A glutamine on a helix of bacterial 6-carboxytetrahydropterin synthase is the landmark of this site, with two loops of the starting nanobody resting against it. Everything said here about structure and binding is computed, and none of it is measured.

Target sequence: MVFKVYIRFVVGSDGQSPREMHGPFTEVEYLREQGLLAPYEEDIVSDIFAKFNQELPCPPWSSSHWPDDAISWFKVTAQYFVSEMYNLVALLNEHGIQVRVLKCDKLFKIFYEDEFQVVALDKRF

Starting nanobody: EVQLVESGGGLVQAGDSLRLSCTASGRTSNMDAMAWFRQAPGKEREFVSVILKLLDVTDYADSVRGRFSISADSAKNTVYLQMNSLKPEDTAVYYCAVVDPRKLTTNIGDEAILHWGQGTQVTVSS

Predicted complex (target, then binder):
Amino acid sequence: MVFKVYIRFVVGSDGQSPREMHGPFTEVEYLREQGLLAPYEEDIVSDIFAKFNQELPCPPWSSSHWPDDAISWFKVTAQYFVSEMYNLVALLNEHGIQVRVLKCDKLFKIFYEDEFQVVALDKRF
Amino acid sequence: EVQLVESGGGLVQAGDSLRLSCTASGRTSNMDAMAWFRQAPGKEREFVSVILKLLDVTDYADSVRGRFSISADSAKNTVYLQMNSLKPEDTAVYYCAVVDPRKLTTNIGDEAILHWGQGTQVTVSS
């Protein structure tokens, strides 16, 4: 049995390029910088960010030669991280910010892969 | 603690359909990844199907793909296995299971299971 589904969480309009659509982390940081998070929301966000910072590897973006439109996707089997992303989605929804969950079963080219994620092109141009 | 109760098993003829249900009770938080396994007499327990409810993603063992369908009703804390075009080789005890999200891999084995149901017998006569 093999799961061949990749997951990406995006905030933004459908007409934007892959790099212009940003993830829930960026949007939550914006709310934090604007002082819009309640104290209990700050606690939730801090806990989630700590989990990701400690347990999710960081792809080597700065030392790579990947195309400009390469982006990261979760593997569907990384359910621990996917479930934490849904907690951020719930928080953003309470602030009127909608998050789309994109599913893809076929990526064109994978440039980086670890246990939880890939950096890849989702389409041939 | 979580308890899983399977129902819907029975004796049917080859070609028939049958729907199994698995209802969870107790503390039902963190029960997103749910699976069905089965064990035929004299054989090891084997994976049948899995659902990731939040993502609405499903997967199946090759032996049942196209014939079986897994679904969930979150309001009822119930997971279903619709079994169509049943064959005698589908005869087994069917178990509902909760999968540990930290241990979910491309090959779900017994070590990844947090909770098992007691099982329900499905017998398919030719």

Numbering is sequential along each chain and follows no antibody scheme. The glutamine, target Q79, meets binder L52 in CDR2 and P101 and L104 in CDR3. Binder R102 forms a salt bridge with target E55, while CDR2 also covers target F3, I7, V76, V82 and Y86. Each mutant is made from the template, the best design so far, and compared with it.

## Mutant 1

Q: What does T106→D in CDR3 do?

A: The modelled interaction is about the same, and the template stays. Threonine only grazes target M1, V2, F3 and T77, and aspartate grazes all of these but V2. Such a peripheral position probably has room for a charge.

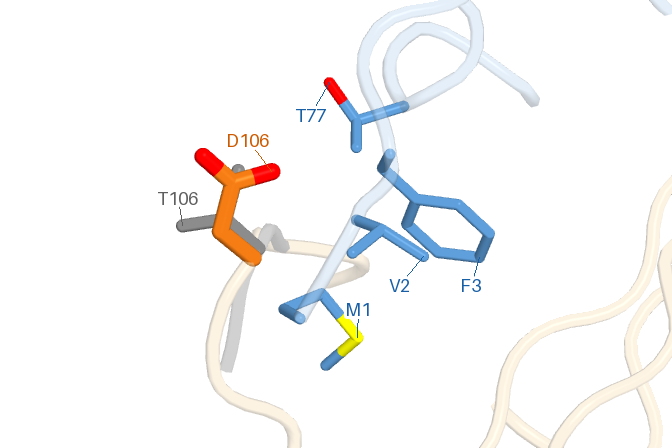
T106→D beside target M1, V2, F3 and T77, with the old side chain gray, the new one orange and the target's residues blue. In every panel, a dashed line is a polar contact in that particular model; the description keeps to bonds found in a majority of the models.

## Mutant 2

Q: How does T106→P fare at the same position?

A: It weakens the modelled interaction and is dropped. Proline still brushes target M1, V2 and T77, losing only a faint touch on F3. The contacts explain little, but its rigid ring may strain the loop.

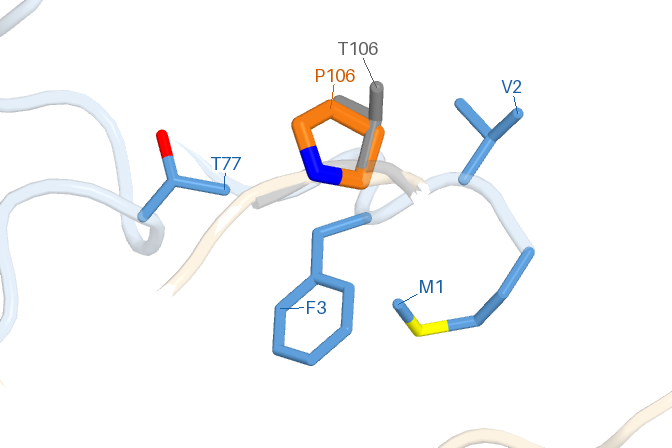
T106→P near target M1, V2, F3 and T77.

## Mutant 3

Q: What happens when P101→E and T106→D are combined in CDR3?

A: The modelled interaction gets weaker, so neither is kept. Binder E101 retains proline's contact with target Q79, adds packing on Y80 and hydrogen-bonds to S83, while binder D106 stays peripheral. Since T106→D alone changes little, P101→E is the likely cause. Proline's hold on the loop's shape may be worth more than the added contacts.

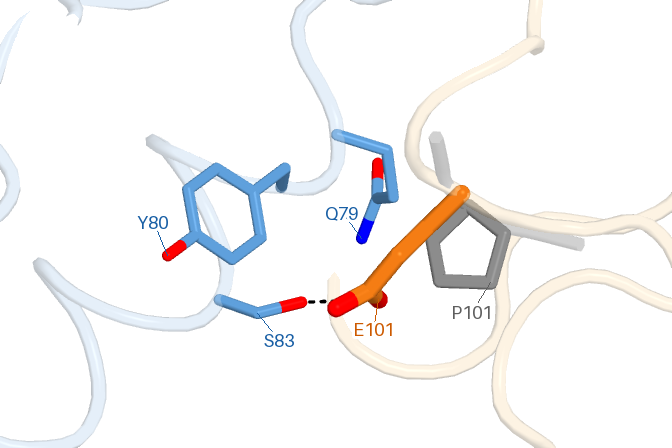
P101→E with target Q79, Y80 and S83.

## Mutant 4

Q: What follows from L52→R in CDR2?

A: A far weaker modelled interaction, and the edit is discarded. Leucine lies against target F3 and Q79, whereas the arginine mutant cannot be placed reliably. A long, charged side chain is probably hard to accommodate in this packed spot.

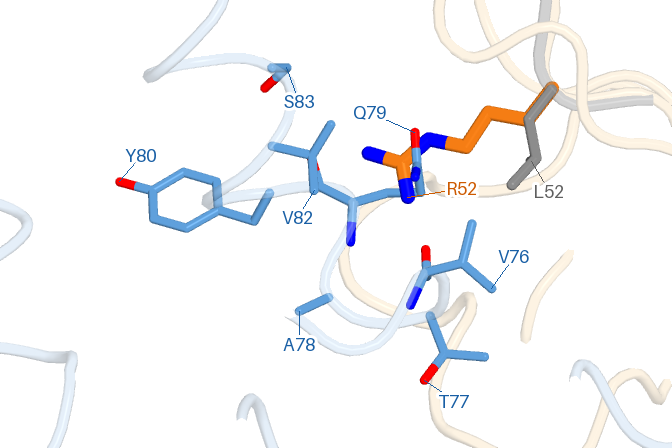
L52→R laid onto the template's pose, near target V76, T77, Q79 and V82.

## Mutant 5

Q: V57→L adds one carbon to a CDR2 side chain. What is the result?

A: The modelled interaction becomes much weaker, and valine stays. Binder V57 sits against target V76, but with leucine no dependable binding pose emerges. The space may be too tight, or the backbone may prefer valine's branching.

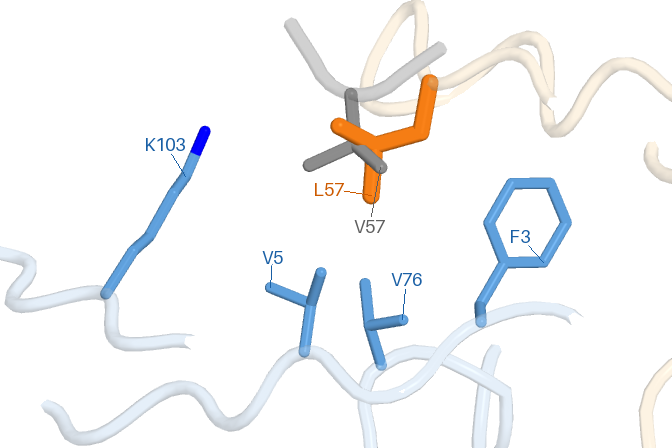
V57→L among target F3, V5, V76 and K103.

## Mutant 6

Q: What is the effect of T106→G in CDR3?

A: It greatly weakens the modelled interaction and is not kept. The pose becomes uncertain, which threonine's faint contacts with target M1, V2, F3 and T77 do not explain. Glycine may leave the loop too flexible to present its other residues.

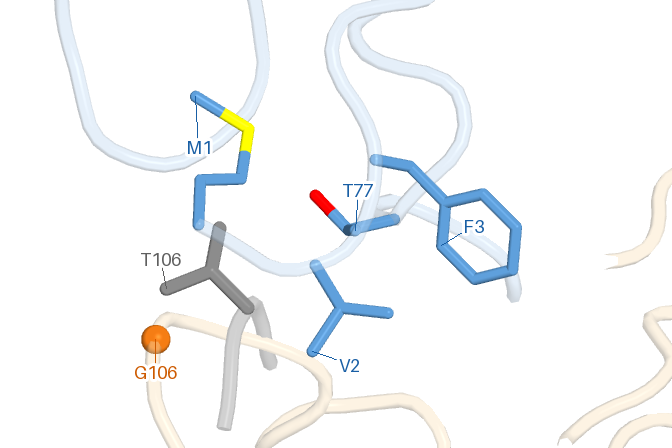
T106→G beside target M1, V2, F3 and T77.

## Mutant 7

Q: How do L104→V and D110→E, both in CDR3, fare together?

A: The modelled interaction gets stronger, and both enter the template. Binder L104 rests on target Q79, while V104 meets both Q79 and F3. Binder position 110 has no lasting target contact before or after. The compact valine may fit more snugly, but neither edit is tested alone.

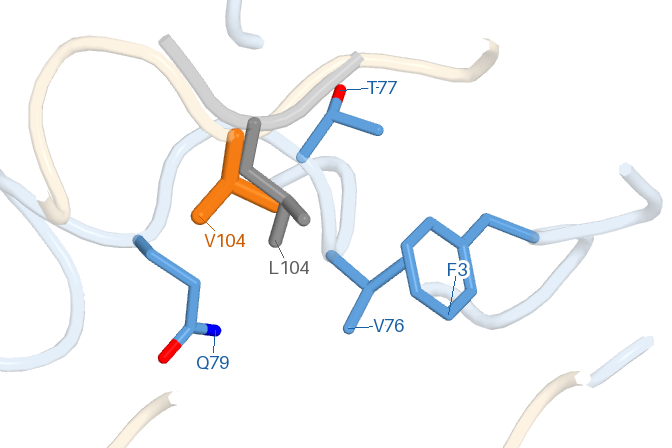
L104→V with target F3, V76, T77 and Q79.

## Mutant 8

Q: What does L55→V in CDR2 do?

A: It strengthens the modelled interaction and is carried forward. Leucine touches target I7, V82 and Y86. Valine keeps I7, exchanges the other two for V76 and preserves the backbone hydrogen bond to target K103. Binder V57 also gains target V5, and binder V104 gains target T77, suggesting that the shorter side chain lets the loops settle onto this largely nonpolar surface.

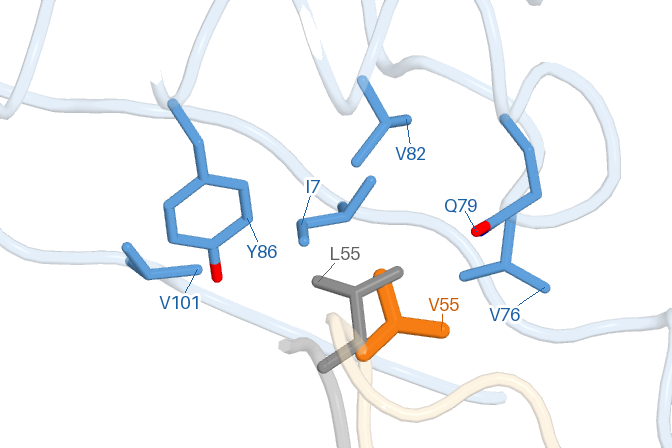
L55→V among target I7, V76, V82 and Y86.

## Mutant 9

Q: What comes of L52→Y and D59→N in CDR2 with R102→F in CDR3?

A: The modelled interaction is far weaker, and the template is unchanged. In the template, binder L52 contacts target F3 and Q79, and binder D59 contacts target V2 and F3. Binder R102 pairs with target E55 and both packs against and hydrogen-bonds to Y80. The mutant has no trustworthy pose. Phenylalanine cannot make arginine's polar bonds, a plausible cost, though the three edits are not separated.

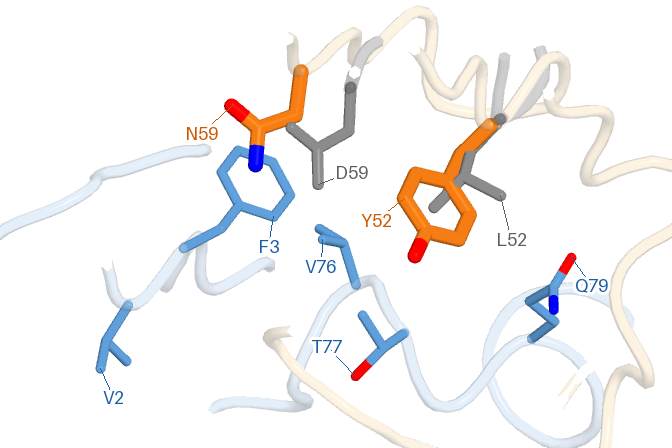
L52→Y and D59→N near target V2, F3, V76 and Q79.

## Mutant 10

Q: How does A33→V in CDR1 turn out?

A: With it the modelled interaction grows stronger, so it joins the template. Alanine makes no steady contact, but valine reaches target Q79, probably filling a gap beside it. Nearby packing shifts too: binder L52 and V57 gain target V76 as binder V55 loses it, and V57 leaves target V5.

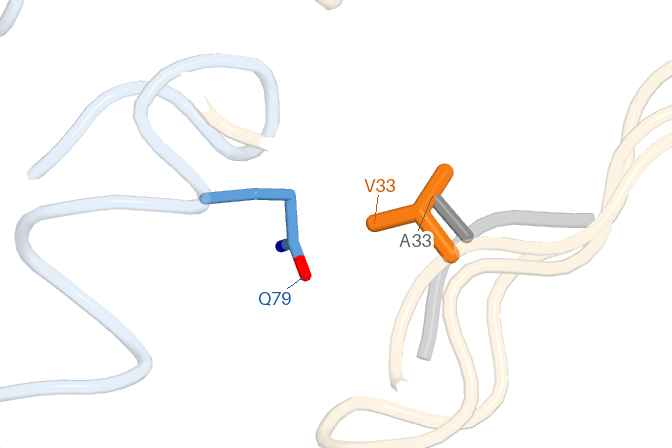
A33→V next to target Q79.

## Mutant 11

Q: What about L52→Y in CDR2 with V99→I and T106→D in CDR3?

A: The modelled interaction strengthens, and all three are kept. Binder Y52 lies against target V76 and Q79, as leucine does, and binder position 99 still has no steady target contact. Where T106 only skims target M1 and F3, D106 forms a salt bridge with target K4. Binder V57 also regains target V5. The charge pair may help, but T106→D changes little in the starting design, so no single edit can be credited.

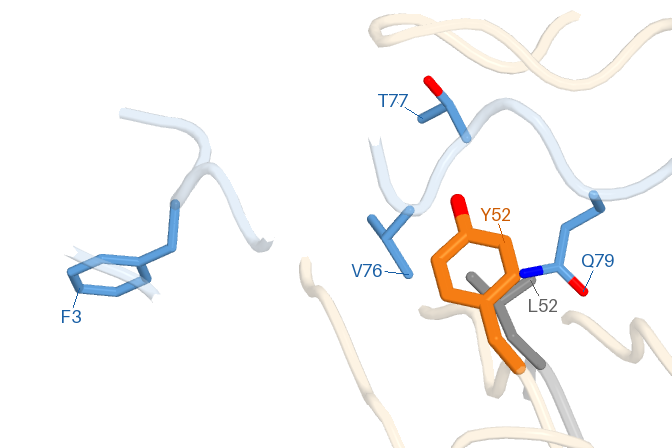
L52→Y with target F3, V76, T77 and Q79.

## Mutant 12

Q: What does P101→Y in CDR3 bring?

A: A weaker modelled interaction, so proline stays. Binder P101 rests on target Q79 and shares a backbone-to-backbone hydrogen bond with Y80. Tyrosine packs against both but loses that bond, and binder V104 loses target Q79. As with glutamate, replacing proline may disturb the loop's shape.

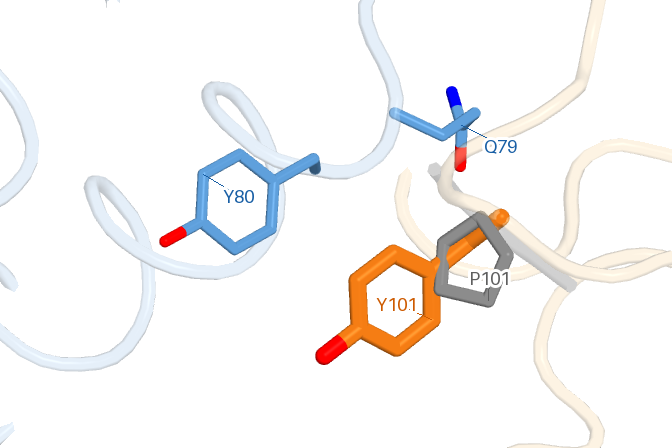
P101→Y beside target Q79 and Y80.

## Mutant 13

Q: What happens with Y52→L in CDR2 plus P101→E and A112→N in CDR3?

A: The modelled interaction weakens, and the set is dropped. Binder L52 keeps target V76 and Q79 and adds F3. Binder E101 keeps target Q79 and the backbone bond to Y80, and adds packing on Y80. Binder position 112 has no steady contact either way. Elsewhere, binder F47 and D59 gain target M1 and binder V50 gains target F3, but the salt bridge to target K4 disappears. Losing that bridge or the proline may outweigh the extra packing.

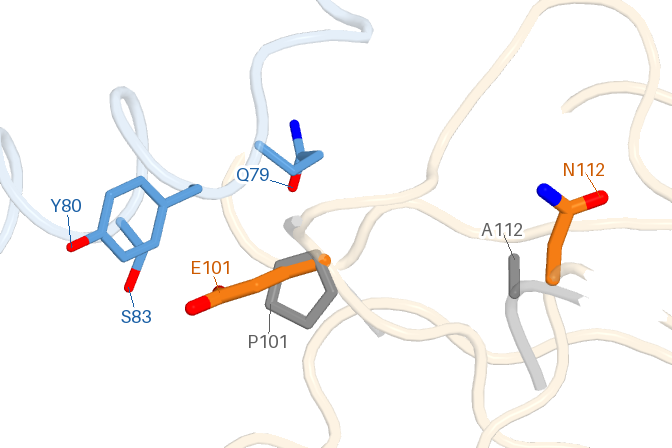
P101→E and A112→N, shown with target Q79, Y80 and S83.

## Mutant 14

Q: How does the design fare with D32→Q, Y52→K and D106→V, one in each CDR?

A: Its modelled interaction gets much weaker, and none is retained. In the template, binder D32 grazes target S83, Y52 lies on target V76 and Q79, and D106 pairs with target K4. The mutant's placement is uncertain. Valine cannot form the salt bridge, and lysine at 52 may suffer as arginine does, but their shares of the loss are unknown.

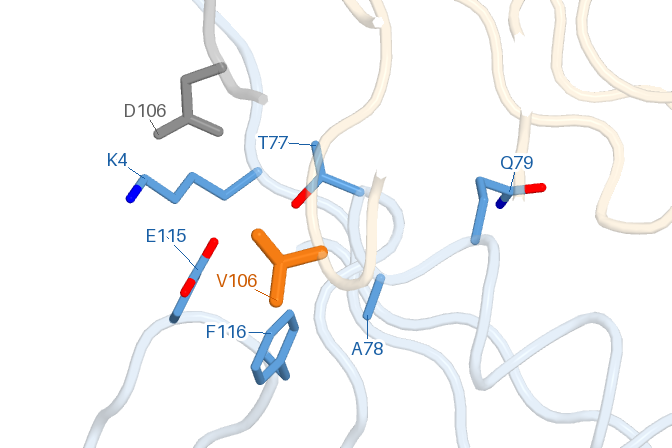
D106→V laid onto the template's pose, near target K4, T77, E115 and F116.

## Mutant 15

Q: What results from V33→P in CDR1 with L54→V and D59→R in CDR2?

A: The modelled interaction weakens sharply, and the template stands. Before the edits, binder V33 meets target Q79, L54 packs against target S83 and Y86 with a backbone hydrogen bond to Y86, and D59 brushes target V2 and F3. Afterwards no reliable pose is found. A constrained backbone, a shorter side chain or a reversed charge could each contribute.

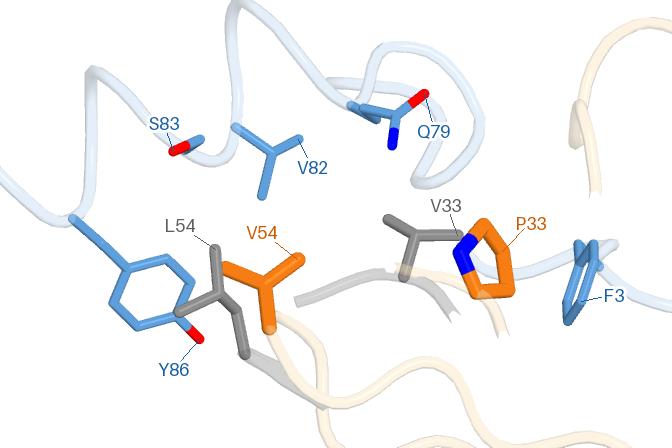
L54→V and V33→P near target Q79, V82, S83 and Y86.

## Mutant 16

Q: What is the effect of L54→K in CDR2?

A: The modelled interaction is far weaker, so leucine remains. Lysine still touches target Y86 but loses leucine's packing on target S83 and the backbone hydrogen bond to Y86. A flexible, charged chain probably fits beside this aromatic ring less well than a branched, nonpolar one.

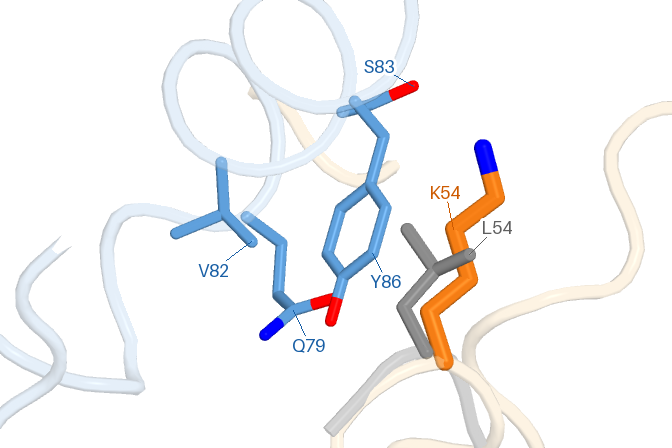
L54→K with target Q79, V82, S83 and Y86.

## The resulting design

Mutant 11 is the best overall, with a far stronger modelled interaction than the start. It carries A33→V, L52→Y, L55→V, V99→I, L104→V, T106→D and D110→E.

Final sequence: EVQLVESGGGLVQAGDSLRLSCTASGRTSNMDVMAWFRQAPGKEREFVSVIYKLVDVTDYADSVRGRFSISADSAKNTVYLQMNSLKPEDTAVYYCAVIDPRKVTDNIGEEAILHWGQGTQVTVSS

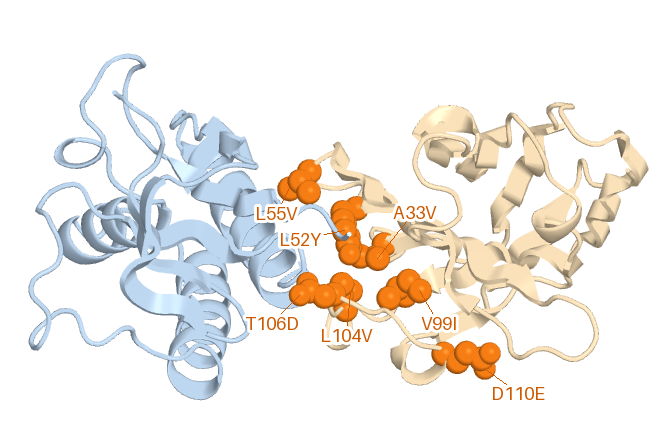
The whole final complex, with the target pale blue, the binder pale orange and side chains that differ from the start as orange spheres.

The predictions favor a binder that surrounds target Q79 with uncharged side chains: valine at 33 and 104, tyrosine or leucine at 52, and proline at 101. In CDR2 they favor closely sized nonpolar residues, with L54 on target S83 and Y86, V55 on target I7, and V57 on target V5 and V76.

The favored design adds backbone hydrogen bonds to target Y80, Y86 and K103, and a hydrogen bond from framework D62 to the backbone of target M1. It also pairs binder R102 with target E55 and binder D106 with target K4, though neither bridge's value is isolated.

The predictions disfavor positive charge at binder 52 or 54, leucine at 57, glutamate or tyrosine at 101, and glycine or proline at 106. On this target, fit and loop shape appear to matter more than simply adding contacts.